Designing a minibinder against a HigA2-like helix-turn-helix protein

The target is a bacterial HigA2-like helix-turn-helix domain-containing protein.

Target sequence: MTQDDLDLVRGSGNIFRDFGDQNADLEQLRCLLAAEIIKVLDEQALTVREASQRSGFAAADFSRVRQVNLGRFTVDHLMLMLERLDQKVEVSVKVKQQT

Starting binder sequence: MSEKEKLKKLKKDLKKLFKSLEKIEKEKDEKKIEEYGEIAQSNAYNVIGSLGGKKLFPLLVFLQVAMKEKDLEYLPVIKNVIKSVIKEVDKELN

Co-folded model of the target and the binder:
């Protein structure tokens, strides 16, 4: 199996786009922000209660993020969760016209 | 295929993915890490096809980011999500 065959199987690098999701870039961004929250919880050995106490968000919010149950969360919400866990979120934006 | 047969296949594919992540964690050779990463991504696609559906797309996203950014500290996170899903599948099989 060649590297090119493996790339074709994986598609565009955005699974949501590969399956026709209308908001593929937004869905991928939400996943990435959730991933960063989970990394912070694991690296600092925080329970959902401890994260709740530090951030002011409900423990259930962190539990949902750990389970990748992201339907309730906007990008704003996830970014704020990171910031209240003392993480600096740096944003870079590139905009291209669709062809 | 029955609902129980689909759930058993999903569990089998999740375990296969889990083992492929463990191989990445144990490997130090960058070329082998890339090879095992490709296998793990293929296993993740199989999980999605085995009744994982869109709810399990984040597993593939996490894996793709881990391999692209070479951030292997992410693999335990992925493994914990897999364990949680397997526990849910086991409850449905009982």

Everything said here about structures and binding comes from computational prediction, not from measurement.

With Glu38Arg/Asp71Asn in the binder, predicted binding stays about where it was. Glu38, in helix 2, gives up a salt bridge with target Arg10, and the arginine only grazes target Val9. In the loop before helix 4, Asn71 drops the salt bridge that Asp71 made with target Lys39. Binder Glu73 takes over that pairing, and binder Asn80 gains a hydrogen bond to target Asp42, which may offset the losses. The starting sequence remains the working design.

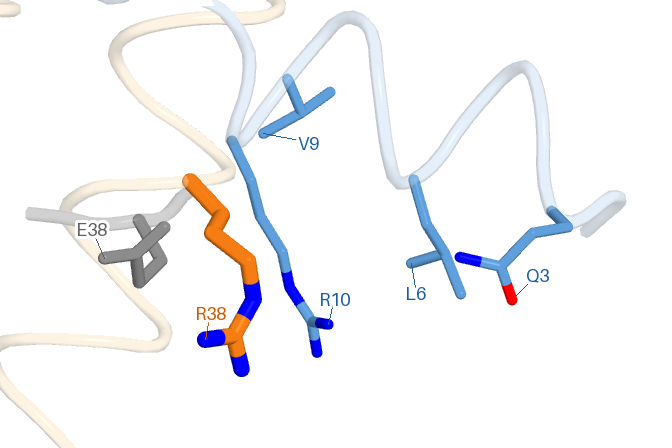
Glu38Arg near target Val9 and Arg10, with the old side chain in gray, the new one in orange and target residues in blue. Dashes in these pictures mark polar contacts in a single prediction; the discussion ignores those that don't recur across predictions.

Gln64Tyr, compared with the working design, produces roughly equivalent predicted binding. This helix 3 glutamine only brushes target Gly13, whereas the tyrosine ring rests against it. Binder Val61 also reaches target Phe16, but Phe62 leaves target Ile38 and Tyr45 loses its hydrogen bond to target Asp18. Gains and losses appear to cancel, and the change is not kept.

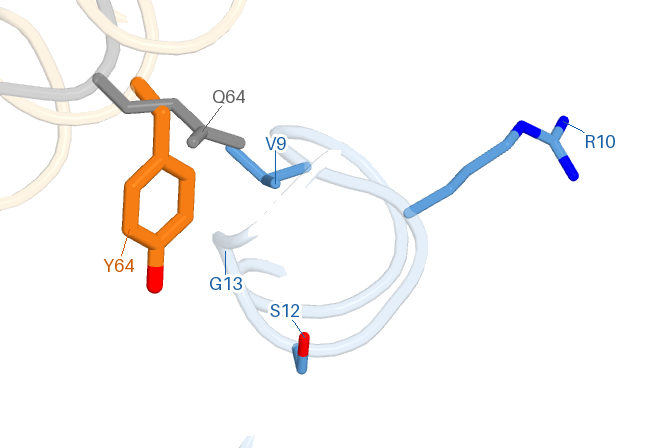
Gln64Tyr beside target Val9, Arg10, Ser12 and Gly13.

For Tyr45Asn/Val81Lys, modelled binding is far worse. In the working design, Tyr45 of helix 2 lies against target Arg10 and Ile15 and hydrogen-bonds to Asp18, while Val81 of helix 4 touches target Val68. The mutant cannot be placed reliably on the target and is dropped. Both changes put polar groups where there was nonpolar contact, so either could be responsible.

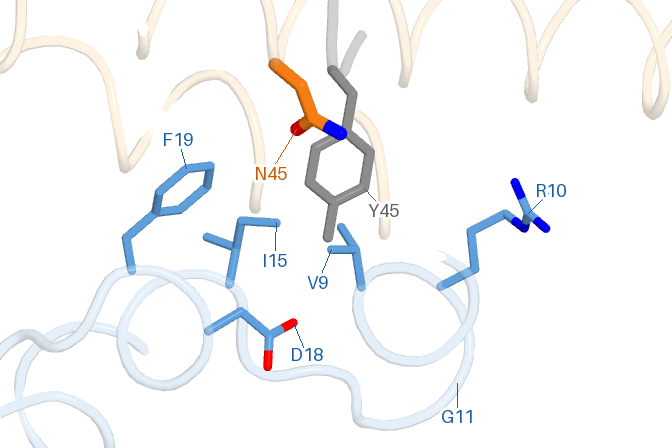
Tyr45Asn near target Arg10, Ile15, Asp18 and Phe19.

Glu38Asp/Pro58Ile weakens predicted binding, and leaves the binder's position uncertain. Aspartate keeps the charge of Glu38 but has less reach toward target Arg10. Pro58, in helix 3, sits against target Cys31 and Val68, where a branched isoleucine may fit less well than the compact ring. Since the first mutant tolerates losing the Arg10 salt bridge, the proline change is the likelier cause, though it is not tested alone. Neither is kept.

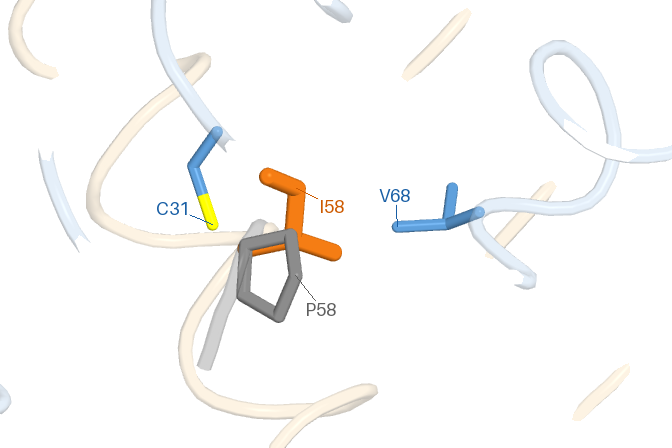
Pro58Ile next to target Cys31 and Val68.

With Val61Leu/Asn80Arg, predicted binding goes up. In helix 3, Val61 contacts target Cys31 and Leu32, and the longer leucine contacts Gln28 and Cys31. In helix 4, Asn80 has no lasting partner, but arginine stretches along target Ile38, Asp42 and Arg66 and forms a salt bridge with Asp42, despite the nearby positive charge of Arg66. The binder shifts, bringing its Pro58 onto target Phe16 and its Gln64 onto target Gly13, with a hydrogen bond to the backbone of Ile15. The credit cannot be divided between the two changes, and both enter the working design.

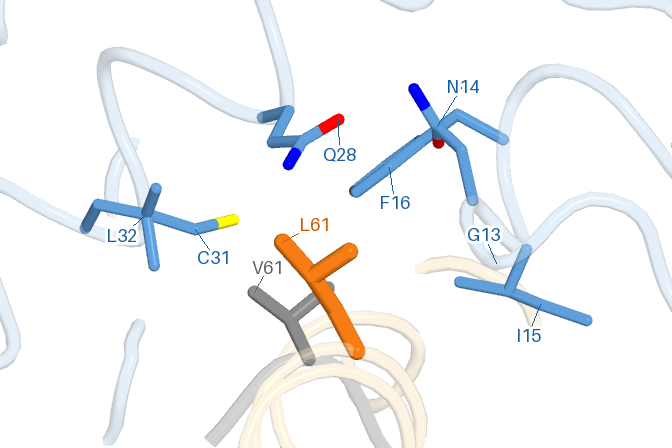
Val61Leu among target Phe16, Gln28, Cys31 and Leu32.

Gln64Tyr, compared with this new working design, produces much looser predicted binding, with no dependable bound arrangement. The same change was neutral earlier, when the glutamine hardly reached the target. Now Gln64 lies against target Gly13 and hydrogen-bonds to the Ile15 backbone, and a bulky ring probably cannot take over that close polar contact. Gln64 stays.

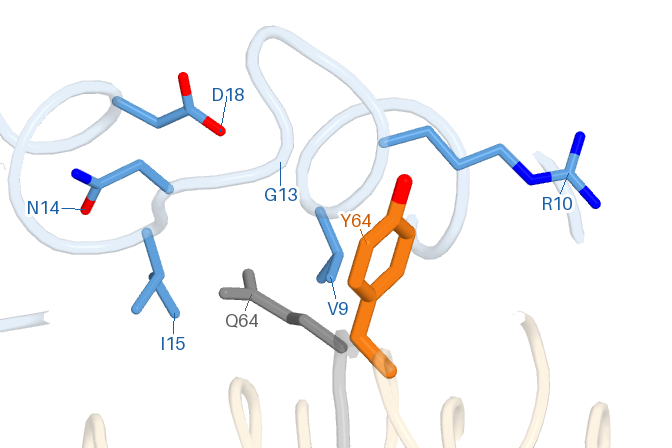
Gln64Tyr near target Gly13, Asn14 and Ile15.

For Tyr45Leu/Val81Tyr, modelled binding worsens. Binder position 45 trades target Ile15 for Val9, and the larger residue at 81 touches target Gln67 as well as Val68. Some contacts appear elsewhere, including binder Ile48 with target Phe19, but Pro58 leaves target Phe16 and Gln64 loses its hold on Gly13 and Ile15. Those losses may outweigh the additions, and the pair is discarded.

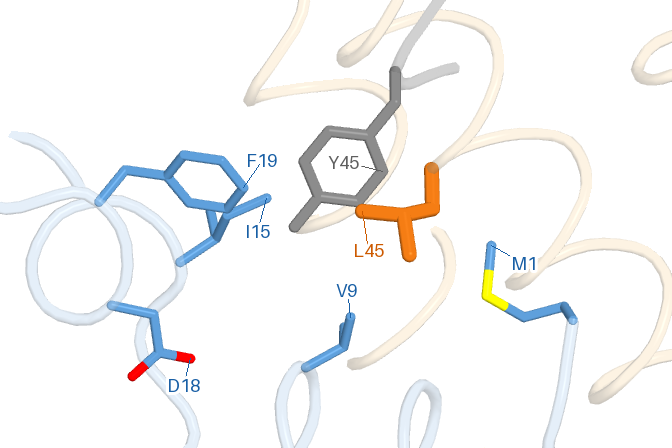
Tyr45Leu near target Val9, Ile15 and Phe19.

Phe62Arg/Val81Tyr greatly weakens predicted binding, and the mutant finds no convincing position on the target. Phe62, in helix 3, covers target Cys31, Ala35 and Val68, and binder Val81 meets the same valine. Arginine would bring a charge onto this nonpolar patch. The previous mutant still docks with Tyr81, which casts suspicion on Arg62 without isolating it. Both changes are dropped.

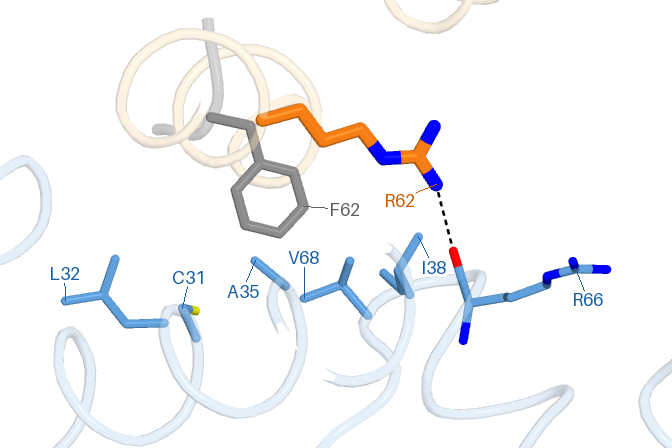
Phe62Arg among target Cys31, Ala35, Ile38 and Val68.

With Gln64Phe, predicted binding goes down sharply and the complex becomes uncertain. Phenylalanine has no side-chain group to replace the glutamine's hydrogen bond to the backbone of target Ile15, and it may crowd Gly13. Together with the tyrosine result, this suggests that an aromatic ring no longer suits the site. The working design keeps Gln64.

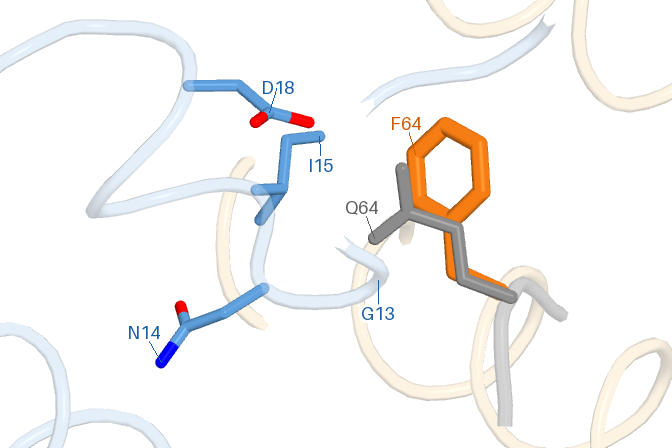
Gln64Phe beside target Gly13, Asn14 and Ile15.

Leu61Phe/Arg80Asn, compared with the working design, produces far looser predicted binding, and no trustworthy placement emerges. Returning to Asn80 removes the side chain that spans target Ile38, Asp42 and Arg66, along with its salt bridge. Phenylalanine may also be too large for the leucine's place against target Gln28 and Cys31. The starting design docks with Asn80, so crowding at 61 plausibly contributes. The pair is not kept.

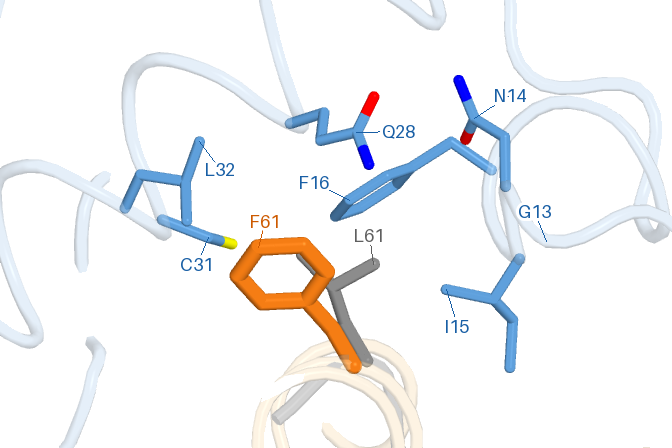
Leu61Phe among target Phe16, Gln28, Cys31 and Leu32.

For Tyr45Arg, modelled binding holds at about the same level. The tyrosine's contact with target Ile15 gives way to a hydrogen bond between the arginine and the backbone of target Arg10, while binder Tyr74 slips off target Lys39. A polar contact can apparently stand in for the ring here, but it brings no clear advantage, so Tyr45 remains.

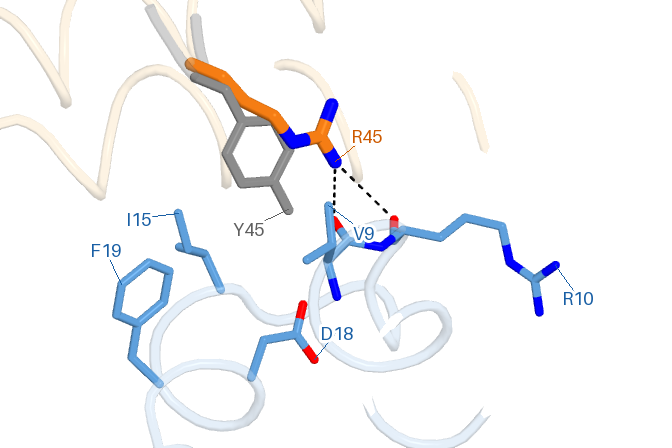
Tyr45Arg near target Val9, Arg10, Ile15 and Asp18.

Phe57Met/Ser84Asn severely weakens predicted binding, leaving the binder without a reliable position. Phe57, in helix 3, nestles against target Ile15, Phe16 and Phe19, a hydrophobic cluster that a flat aromatic ring may fill better than a flexible methionine. Ser84, in helix 4, touches target Gln67, where asparagine adds bulk. The ring looks like the greater loss, but the changes are not tested separately. Neither is carried forward.

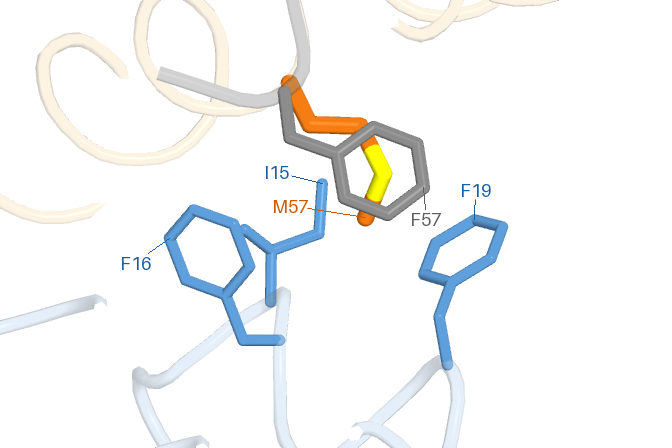
Phe57Met against target Ile15, Phe16 and Phe19.

With Val77Asn, predicted binding goes down. This helix 4 valine sits against target Ala35, Ile38 and Lys39. Asparagine keeps only Ile38 of these and hydrogen-bonds to the backbone of target Arg66. The binder shifts and gains contacts around target Ile15, Phe16 and Asp18, but its Tyr74 leaves Leu32 and its Arg80 loses both Ile38 and the Asp42 salt bridge. The nonpolar valine seems to seat helix 4 better, and it stays.

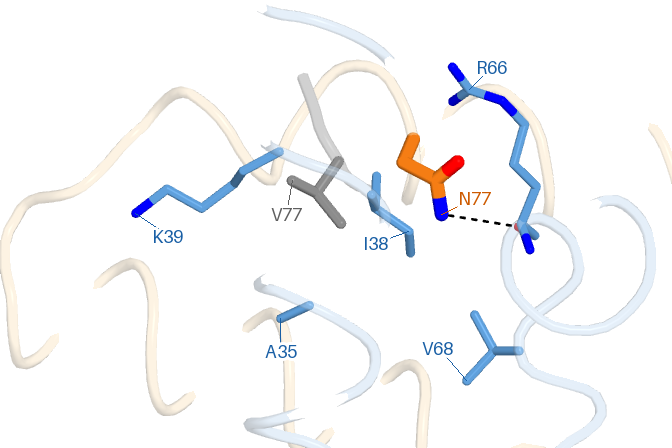
Val77Asn near target Ala35, Ile38, Lys39 and Arg66.

Tyr45Lys, compared with the working design, produces much looser predicted binding and no credible docked structure. It removes the ring that touches target Ile15, but so does the tolerated arginine, which carries the same charge as lysine. Neither ring loss nor charge alone therefore explains the result. Lysine may be unable to reproduce the arginine's hydrogen bond to the target backbone, though the contacts cannot confirm this. The change is dropped.

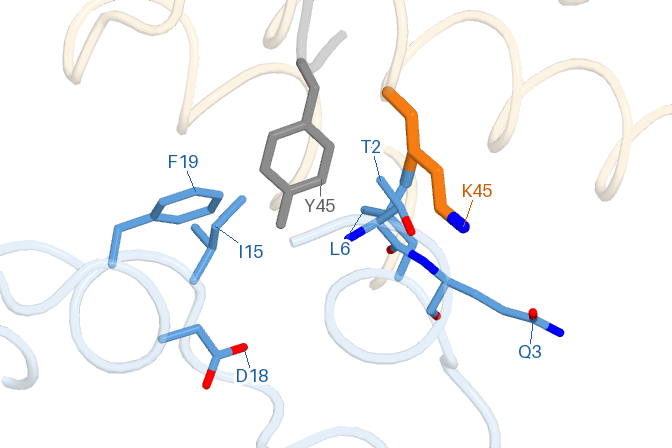
Tyr45Lys near target Ile15, Asp18 and Phe19.

For Leu60Ile, modelled binding improves. Both side chains contact target Ile15 from helix 3, and the only added contact is between binder Glu73 and target Lys39, in another part of the interface. Isoleucine is just as nonpolar but branches closer to the backbone, so it may fit a little more snugly, although the contacts offer no firm explanation. Ile60 joins the working design.

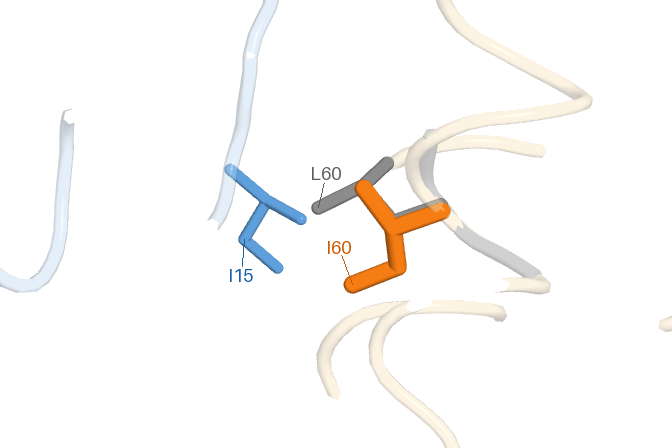
Leu60Ile against target Ile15.

Ala40Val/Ala66Ile greatly weakens predicted binding. Neither position, in binder helices 2 and 3 respectively, touches the target consistently before or after. Yet the binder shifts: its Tyr45 and Ile48 gain contacts, while Pro58 leaves target Phe16 and Cys31 and Gln64 leaves Gly13. The larger, branched side chains may disturb how the binder's own helices fit together. Both alanines stay.

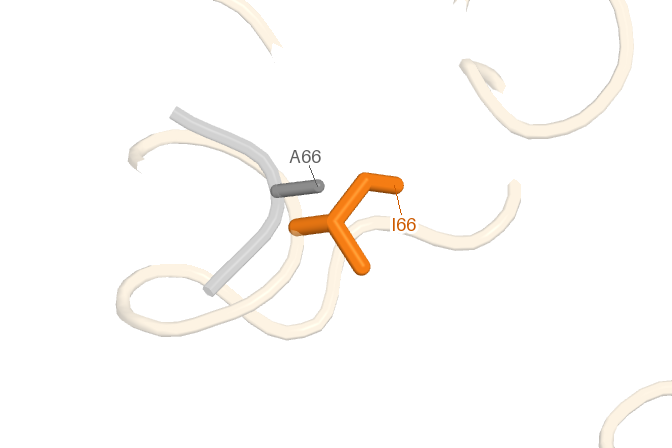
Ala66Ile, with no target residue close enough to be drawn.

With Phe18Lys, predicted binding goes up. This position lies in binder helix 1 and has no steady contact with the target as either residue. The only interface difference is that binder Glu73 no longer lies as closely against target Lys39, so the contacts do not explain the gain. An indirect effect on the binder's own structure is possible. Lys18 is carried into the working design.

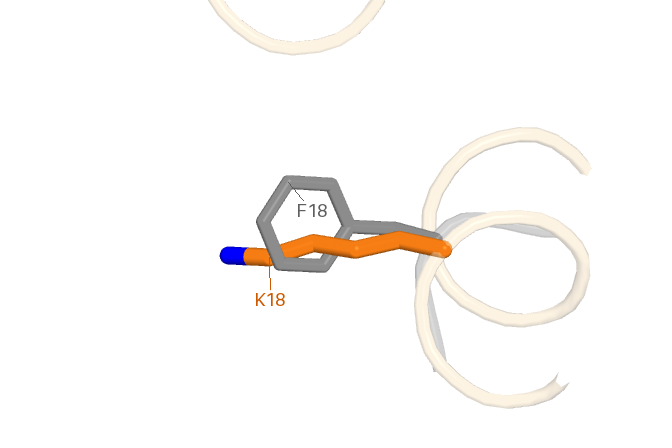
Phe18Lys, with no target residue near enough to be shown.

Lys54His, compared with the working design, produces looser predicted binding. From the loop before helix 3, Lys54 forms a salt bridge with target Asp21. Histidine is shorter and mostly uncharged at neutral pH, and it scarcely reaches the aspartate. Losing that charge pair probably accounts for the decline, and Lys54 is retained.

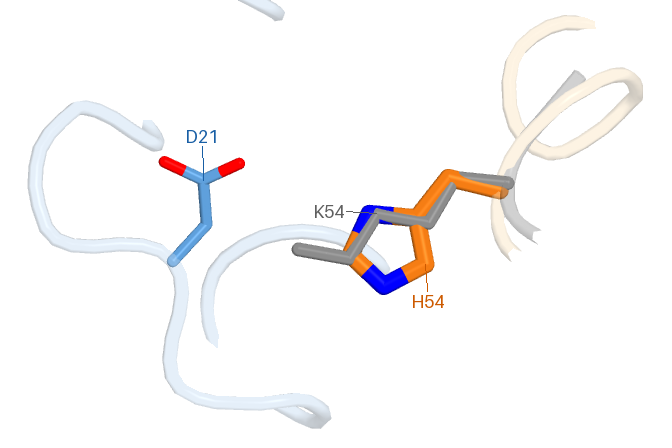
Lys54His next to target Asp21.

The best design overall is Phe18Lys/Leu60Ile/Val61Leu/Asn80Arg. It is predicted to bind far better than the starting sequence, and its interface is modelled with confidence.

Final binder sequence: MSEKEKLKKLKKDLKKLKKSLEKIEKEKDEKKIEEYGEIAQSNAYNVIGSLGGKKLFPLILFLQVAMKEKDLEYLPVIKRVIKSVIKEVDKELN

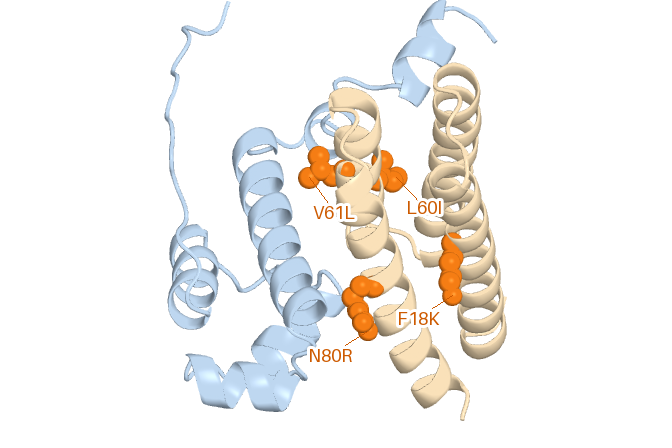
The final complex, with the target in pale blue, the binder in pale orange and the side chains that differ from the start as orange spheres.

The predictions favor a binder that covers the target's nonpolar surface with closely fitted side chains from helices 3 and 4. An aromatic ring at 57 and isoleucine at 60, joined by Tyr45 from helix 2, cover the cluster of target Ile15, Phe16 and Phe19. Compact Pro58, medium-sized Leu61 and aromatic Phe62 surround target Cys31. Tyr74 lies over target Leu32 and Ala35, while small nonpolar valines at 77 and 81 meet target Ile38 and Val68. Several of these positions change only in pairs, and Tyr74 never changes, so their individual requirements are less certain.

Around that core, the predictions favor polar side chains long enough to reach specific partners: binder Lys54 for target Asp21, Gln64 for the backbone of target Ile15, and Arg80 for target Asp42. Binder Glu73 also pairs with target Lys39. They disfavor aromatic rings at 64 once the glutamine is engaged, asparagine at 77, lysine at 45 and histidine at 54. Paired changes also caution against charge at 62 or 81, extra bulk at 58, 61 or 81, and enlarging the alanines at 40 and 66, even though those two do not touch the target.